User: The target is a UpxY family transcription antiterminator from Membranihabitans, and the binder is a nanobody.

Target: MALLDDKKHWYAVRTRNRSEKWVVQQLHDKDVEAWIPLKWSIKKYPGRTRKTQIPLIYGYVFVFIDQREYVKVLEAEGVFEFVRFNQQIPTIPADQIELLKYITGENQTMKVQMTDSVMERGDQVEIIGGELTGMSGELVEFKGKHRVLMRMENVGISFFIEVPKEKLRKKK

Starting nanobody: QVQLVESGGGLVRTGGSLRLSCAASGSSSKIDTVKWYRQAPGLQREWIATIFSSGSTQYASSVEGRFTGSRENEETVYLYLNNLEPEDTAVYYCEVRFEGSDPRYWGQGTQVTVSS

This is the structural model for those sequences.
């Protein structure tokens, strides 16, 4: 049995793909705080439009737990394991979770895309205009567009936020 | 001895608002998780909201967008009821779990009545 802190922290859990919402619901039924970022999926059919919310990040669920809840998380059907780094279960800084909640909440028209493939470091930039003023990240080019990359290095997940370049300032 | 008191209910017209509170006393431990339920006459008790220890919230679809839960402090949690409809008429209960504890505690409930 792995030893977690006696205080609650955010952790990432690997789950079966396409089971993330069901895992979150099972955890909530067990009084375990869990969350995943969602995005709208809009499909058009003749005579109608269907909107559903689907996971932004497949195969991951975030949990806010201490040692007492460790086993409850593993008991949820569809949960494989906690994400590990150097044989330890790393915590996720709460401000990274809050950022994800912000950019996927009321601003779901903002284009956010997950990736695990960016290896090169970009220039550090700061957002200087709009709703995300003060946020920092890396300026990268992806699919011909300039984007701000946020790395969650402890769990190996990154995501892009599309921000107009006139709202960016290079940091030194 | 632990005591839970729900309050803030009352009579309100359709479209009105109320603030319910769930206050704990007699425990040395902080409130961990609060769940809100309601029970309308002749119906089964319905879960409507959860406020987790971090302050994060979850809502039943029937109230999402209209009800908002928040933590005031270590002993008190609020549920704001907005844009109330006659179908929201019920006795509202809070269920509390304290830090480091498995037992859950209930209050006596507070009546909410929404008139047309």
């Amino acid at each position: 049995m792995a030893l977690l802190d006696d205080k609650k922290h955010w952790y990432a859990v690997r789950t079966r793909n396409r089971s993330e919402k069901w895992v979150v619901q099972q955890l909530h039924d067990k009084d375990v705080e869990a969350w995943i970022p969602l995005k709208w999926s809009i499909k058009k059919y003749p005579g109608r439009t269907r909107k559903t919310q689907i996971p932004l990040i497949y195969g991951y669920v975030f949990v806010f737990i201490d040692q007492r809840e460790y086993v409850k998380v593993l008991e949820a059907e569809g949960v494989f394991e906690f994400v590990r780094f150097n044989q330890q279960i790393p915590t996720i800084p709460a401000d990274q979770i809050e950022l994800l909640k912000y950019i996927t909440g009321e601003n779901q028209t903002m284009k956010v895309q997950m990736t695990d493939s960016v290896m090169e470091r970009g220039d550090q930039v700061e957002i200087i205009g709009g709703e995300l003023t003060g946020m920092s990240g890396e300026l990268v080019e992806f699919k011909g567009k300039h984007r701000v990359l946020m790395r969650m290095e402890n769990v190996g997940i990154s995501f892009f936020i599309e921000v107009p370049k006139e709202k960016l300032r290079k940091k030194k | 001895q632990v005591q839970l008191v729900e309050s803030g209910g009352g009579l309100v017209r359709t479209g009105g608002s109320l603030r319910l509170s769930c206050a704990a006393s007699g425990s040395s431990s902080k409130i961990d998780t609060v769940k809100w339920y309601r029970q309308a006459p002749g119906l089964q008790r319905e879960w409507i909201a959860t406020i987790f220890s971090s302050g994060s919230t979850q809502y039943a679809s029937s109230v999402e967008g209209r009800f908002t839960g928040s933590r005031e402090n270590e002993e008190t949690v609020y549920l704001y009821l907005n844009n109330l409809e006659p179908e929201d008429t019920a006795v509202y209960y809070c269920e509390v779990r304290f830090e480091g504890s498995d037992p859950r505690y209930w209050g006596q409930g507070t009546q909410v009545t929404v008139s047309s």

Where does the nanobody sit?

Reply: On a patch of target helices, strands and loops, around His28, Asp31 and Glu33. The nanobody's CDR2 meets His28 and Glu33, while CDR1 and CDR3 form salt bridges with target Lys8, Asp31 and Glu69. All structures and binding effects here are computed, not measured. Numbering is sequential along each chain, not by an antibody scheme.

User: Call the best nanobody so far the parent sequence. Is its Lys35→Asn/Gly100→Asp mutant worse at binding?

Reply: Yes, it is predicted to be far worse. In the parent, CDR1's Lys35 pairs with target Asp31, and CDR3's Gly100 grazes target Arg68. The mutant cannot be placed reliably. Losing the salt bridge may be responsible, but neither mutation is tested alone.

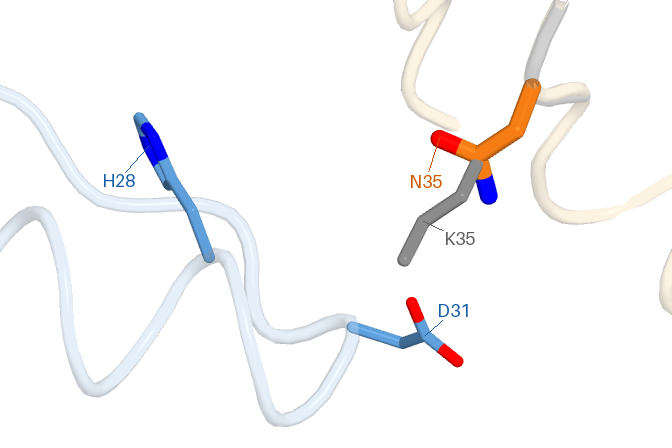
Lys35→Asn on the parent's pose near target His28 and Asp31, with the old side chain gray, the new one orange and target residues blue. Throughout, dashed lines are the polar contacts of just the one model drawn; the discussion ignores those that don't recur across predictions.

User: Might Ser56→Thr be expected to bind more poorly?

Reply: No, better binding is predicted, and it becomes the parent sequence. In CDR2, Ser56 hydrogen-bonds to target Glu33 and Lys101. Threonine gives up Lys101 but adds packing and a backbone hydrogen bond with Glu33. Binder Phe52 and Ser53 also gain contacts along that target loop, so in this sequence the extra methyl may help seat CDR2.

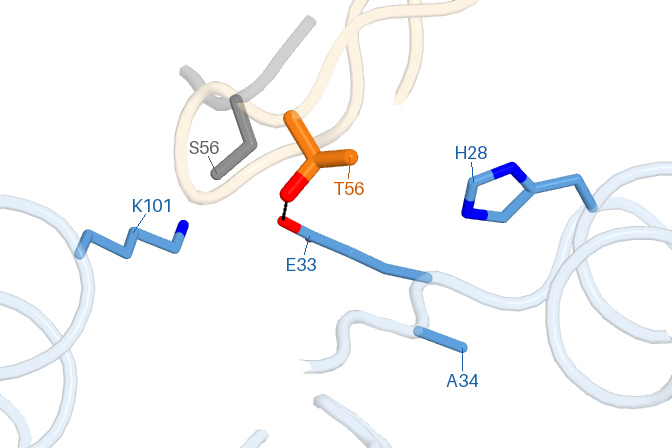
Ser56→Thr near target Glu33 and Lys101.

User: What's the binding verdict on Thr33→Gly/Phe52→Ser?

Reply: Unfavorable: much weaker predicted binding. CDR1's Thr33 has no lasting contact, but CDR2's Phe52 lies across target His28, Asp31, Val32 and Glu33. Serine cannot cover that surface, which may be why no dependable pose emerges, though glycine could also loosen CDR1.

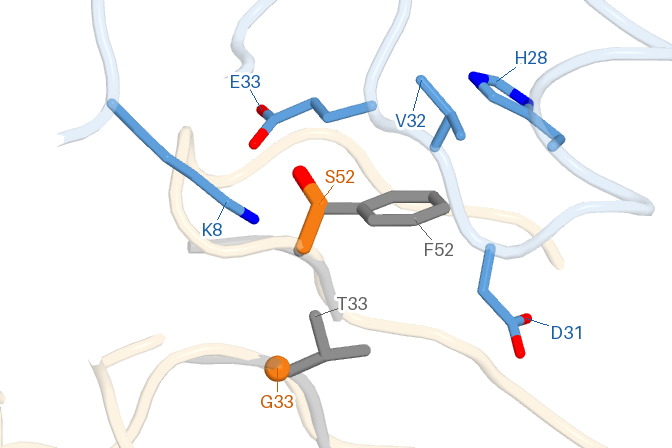
Thr33→Gly/Phe52→Ser on the parent's pose near target His28, Asp31 and Glu33.

User: Can you tell me whether Glu99→Leu damages the interface?

Reply: Predicted binding holds, and the parent sequence stays. Glu99 in CDR3 has no steady partner, whereas leucine rests against target Lys8. That contact with a flexible, charged residue apparently adds little.

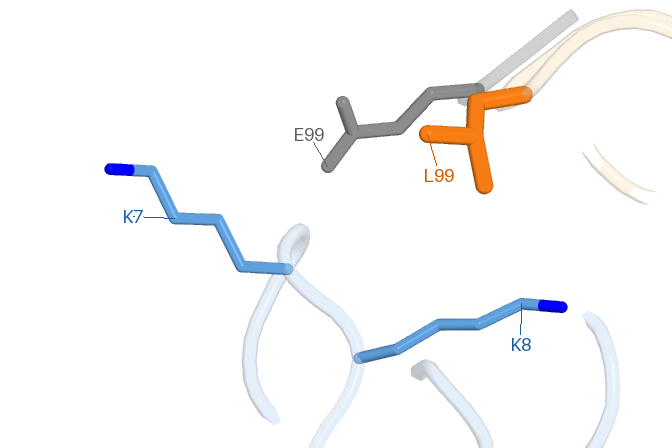
Glu99→Leu near target Lys7 and Lys8.

User: True or false: Thr56→Ser/Gln58→Ala/Arg97→Lys binds less well than the parent sequence.

Reply: True, according to the prediction. Ser56 loses the packing and backbone bond with target Glu33, though it regains Lys101. In CDR2, Ala58 only brushes target His28, where glutamine packs. In CDR3, Lys97 lacks arginine's salt bridge to target Glu69. Any of these losses could contribute.

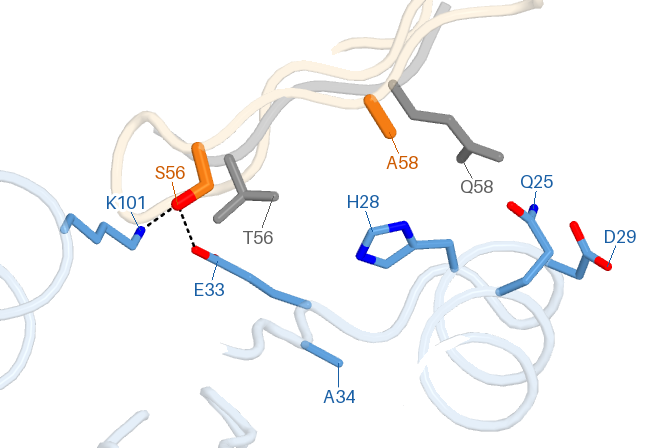
Thr56→Ser/Gln58→Ala near target His28, Glu33 and Lys101.

User: Is Ser53→Asn worse at binding than the parent sequence?

Reply: No, it is modelled as equivalent, and is not kept. This CDR2 position retains its backbone bond to target Glu33 and trades its other hydrogen bond there for packing against target Phe64. Binder Thr56 loses its backbone bond to Glu33, so gains and losses may cancel.

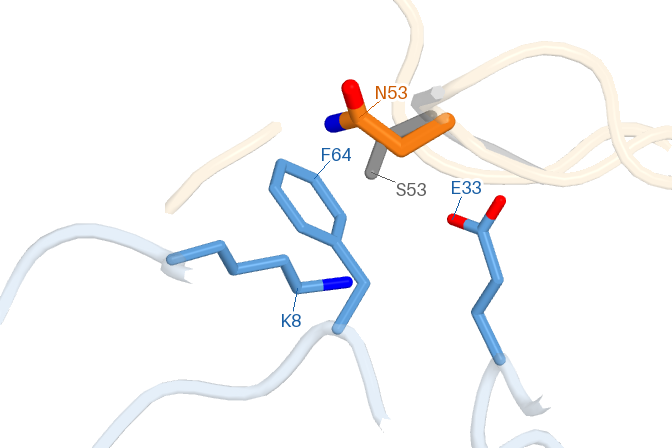
Ser53→Asn near target Glu33 and Phe64.

User: Might Phe52→Gln bind more poorly?

Reply: Yes, far poorer binding is expected. The ring's packing across target His28 and Asp31 through Glu33 gives way to no trustworthy pose. This mutation stands alone, so it suggests that the broad, nonpolar ring is an anchor a flexible amide cannot replace.

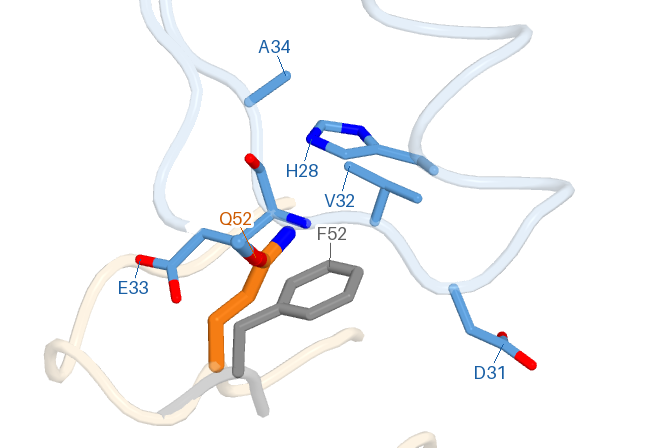
Phe52→Gln near target His28, Asp31, Val32 and Glu33.

User: What's the verdict on Asp32→Tyr/Ser54→Leu?

Reply: Unfavorable: computed binding is much weaker. In CDR1, Tyr32 replaces a salt bridge to target Lys8 with packing, and bonds to the target's Phe64 backbone. In CDR2, Leu54 loses serine's side-chain bond to target Glu33 but packs against Trp10, Glu33 and Phe64. The lost charge pair or the added bulk may outweigh the new contacts.

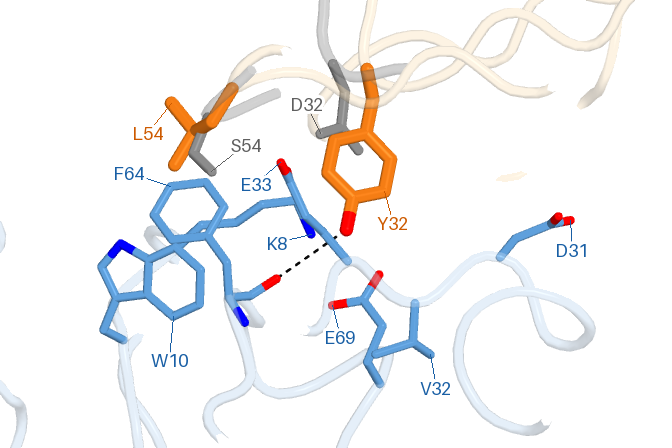
Asp32→Tyr/Ser54→Leu near target Lys8, Trp10, Glu33 and Phe64.

User: Does Ser28→Gly/Thr33→Val/Gln58→Phe damage the interface?

Reply: No, it is predicted to benefit binding, and all three mutations enter the parent sequence. Phe58 keeps glutamine's contact with target His28 and reaches Val24, while binder Trp47 and Thr50 gain contacts with His28. Val33 skims target Asp31, and binder position 28 in CDR1 has no steady contact either way. Fuller packing against the target helix is a plausible cause, but no mutation is isolated.

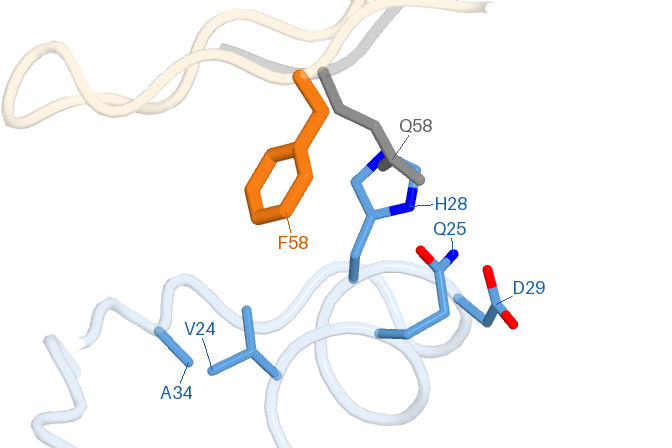
Gln58→Phe near target Val24 and His28.

User: True or false: Phe52→Tyr/Arg97→Pro/Gly100→Asp weakens binding.

Reply: True, by a large predicted margin. The parent has Phe52's packing, Arg97's bonds to target Asp31 and Glu69, and Gly100's backbone bond to target Arg68. The mutant has no reliable placement, so contacts cannot separate the effects of the added hydroxyl, rigid proline and new charge.

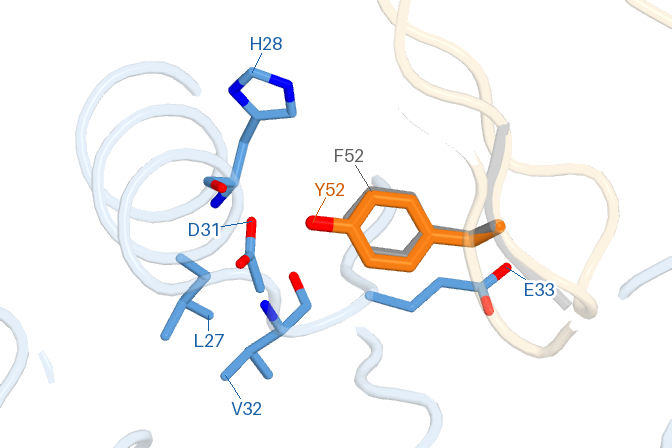
Phe52→Tyr on the parent's pose near target His28, Asp31 and Val32.

User: Is Asp32→Glu/Thr56→Tyr worse than the parent sequence?

Reply: Yes, its modelled binding is far worse. Glu32 preserves the salt bridge to target Lys8. Tyr56 leans on target Trp35 and Lys101 but loses threonine's hydrogen bonds to Glu33 and Lys101, and binder Trp47 and Thr50 leave target His28. The large ring may displace CDR2, although Glu32 could share the blame.

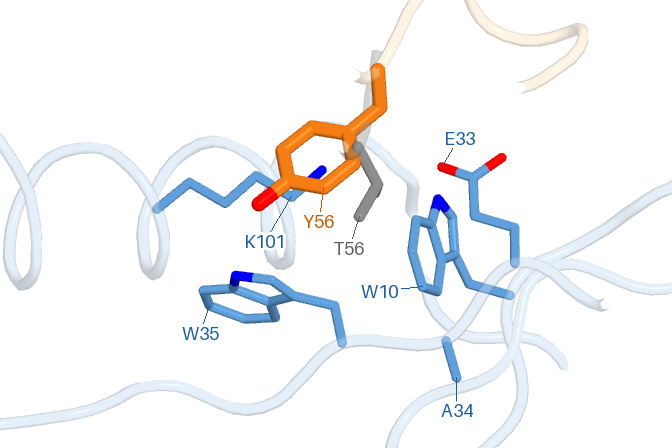
Thr56→Tyr near target Glu33, Trp35 and Lys101.

User: Would you expect Phe52→Gly/Gly100→Pro to bind more poorly?

Reply: Yes, much poorer binding is expected. Phe52's broad packing shrinks to a glancing contact with target Glu33. Pro100 sits against target Arg68 and Glu69 but loses glycine's backbone bond to Arg68. The missing ring is a likely cause, perhaps compounded by a stiffer CDR3.

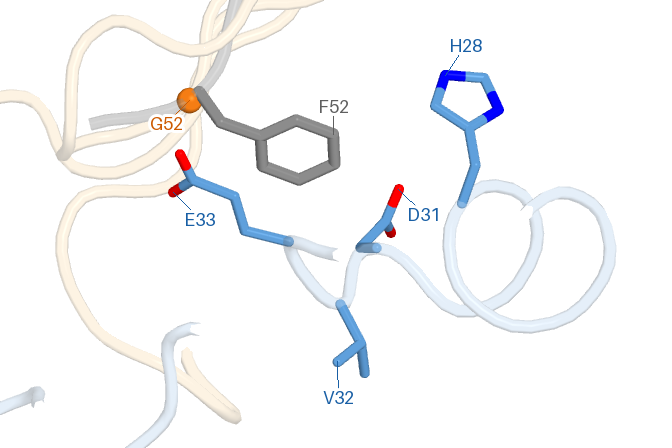
Phe52→Gly near target His28, Asp31, Val32 and Glu33.

User: What's the verdict on Phe52→Leu/Gly100→Arg/Ser101→Thr?

Reply: Unfavorable: far weaker predicted binding, with no convincing pose. Leucine is nonpolar but may not reproduce Phe52's flat packing surface. In the parent's CDR3, Gly100 bonds to target Arg68 and Ser101 grazes it, so a new arginine could also bring repulsion.

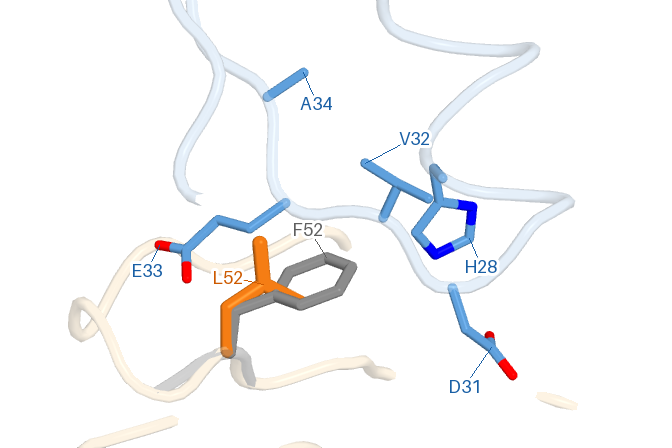
Phe52→Leu on the parent's pose near target His28, Asp31 and Glu33.

User: Can you tell me whether Lys35→Arg/Ser54→Ala harms the interface?

Reply: It is predicted to help binding, and becomes the parent sequence. Arg35 keeps the salt bridge to target Asp31 and adds hydrogen bonds to His28, including its backbone. Ala54 loses serine's side-chain bond to target Glu33, keeps the backbone bond, and packs against Trp10 as well as Phe64. Arginine's extra donors, alanine's fit against those rings, or both may explain the gain.

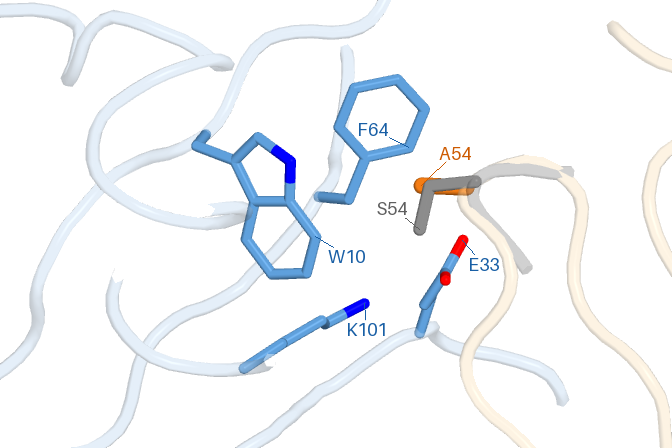
Ser54→Ala near target Trp10, Glu33 and Phe64.

User: True or false: with Ser101→Glu, the nanobody no longer binds as well.

Reply: False; computed binding is about the same, and the parent stays. Serine only brushes target Arg68, and glutamate forms no lasting contact despite its complementary charge.

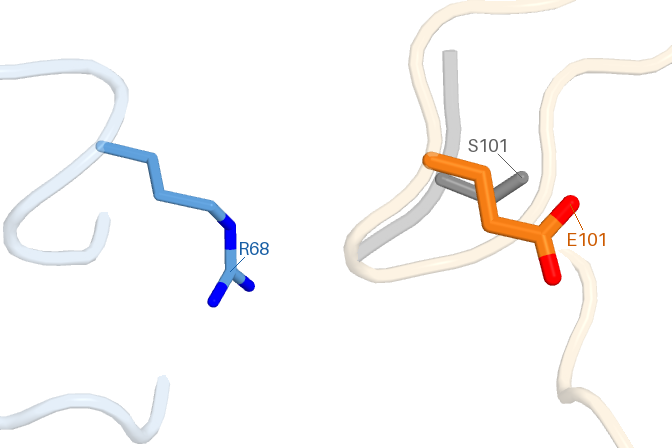
Ser101→Glu near target Arg68.

User: Is Arg97→Lys alone worse than the parent sequence?

Reply: No, it is predicted to be equivalent, and arginine stays. Lysine merely packs against target Asp31, giving up a bond to its backbone and salt bridges to Asp31 and Glu69. It also avoids arginine's closeness to the positive target residues Lys8 and Lys72, so reduced repulsion may offset lost attraction.

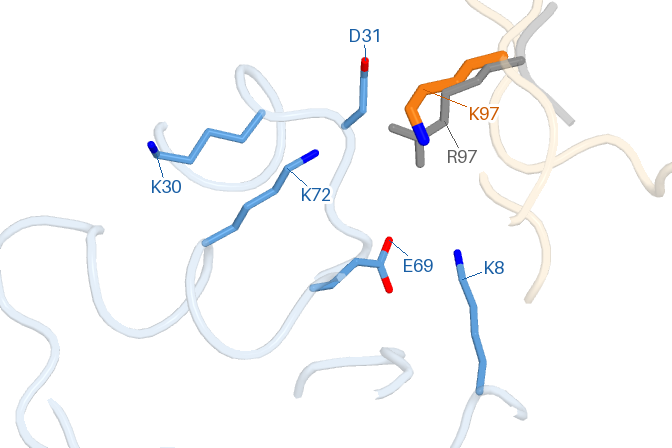
Arg97→Lys near target Lys8, Asp31, Glu69 and Lys72.

User: Might Gly100→Tyr/Ser101→Val bind more poorly?

Reply: No, similar binding is expected, and neither is kept. Tyr100 exchanges the backbone bond to target Arg68 for packing, and bonds to the target's Asp6 backbone. Val101, like serine, hardly reaches Arg68. Binder Arg97 loses its bridge to target Glu69, possibly cancelling any gain.

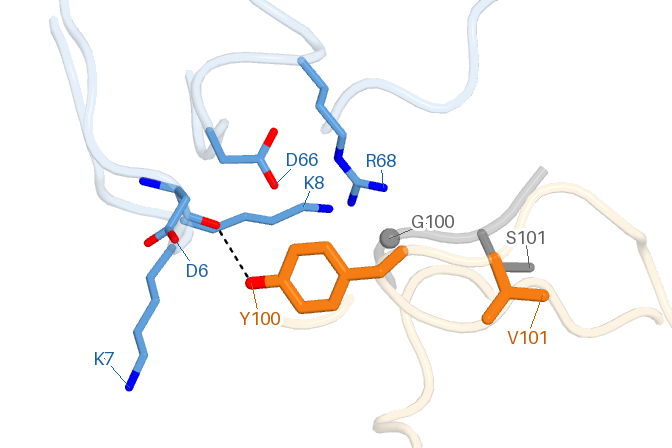
Gly100→Tyr/Ser101→Val near target Asp6 and Arg68.

User: What's the verdict on Thr56→Ser alone?

Reply: Indifferent: no real change in predicted binding, so threonine stays. Serine loses target Trp35 and Lys101 but now keeps the packing and both kinds of hydrogen bond with Glu33. The mutations adopted since Ser56→Thr may hold CDR2 in place without the methyl.

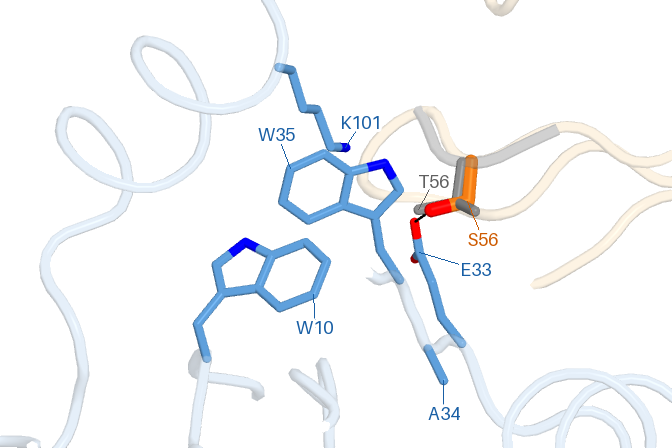
Thr56→Ser near target Glu33, Trp35 and Lys101.

User: Which design is best overall?

Reply: The one carrying Ser28→Gly/Thr33→Val/Lys35→Arg/Ser54→Ala/Ser56→Thr/Gln58→Phe. It is predicted to bind far better than the start, with a confidently modelled interface.

Its sequence: QVQLVESGGGLVRTGGSLRLSCAASGSGSKIDVVRWYRQAPGLQREWIATIFSAGTTFYASSVEGRFTGSRENEETVYLYLNNLEPEDTAVYYCEVRFEGSDPRYWGQGTQVTVSS

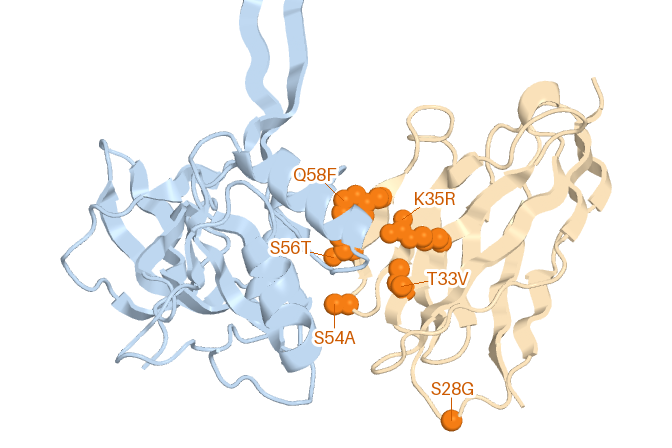
The final complex, with the target pale blue, the binder pale orange and side chains that differ from the start as orange spheres.

User: What does this target want from a binder?

Reply: The predictions favor a CDR2 fitted closely against the target from His28 to Glu33, anchored by binder Phe52. Small residues around it, Ser53, Ala54, Gly55 and threonine or, in the final setting, serine at 56, let the backbone bond to target Glu33. They also favor aromatic Phe58 against target Val24 and His28, and Arg35 linking target His28 and Asp31, though both arrive with other mutations. Binder Asp32 and Arg104 supply charge partners for target Lys8 and Asp31, respectively.

CDR3 tolerates several changes at 97 and 99 through 101 without predicted gain. Above all, the predictions argue against replacing Phe52. Less certainly, since the evidence comes from combined mutations, they disfavor bulky residues at 54 or 56 and removing the charges at 32 or 35.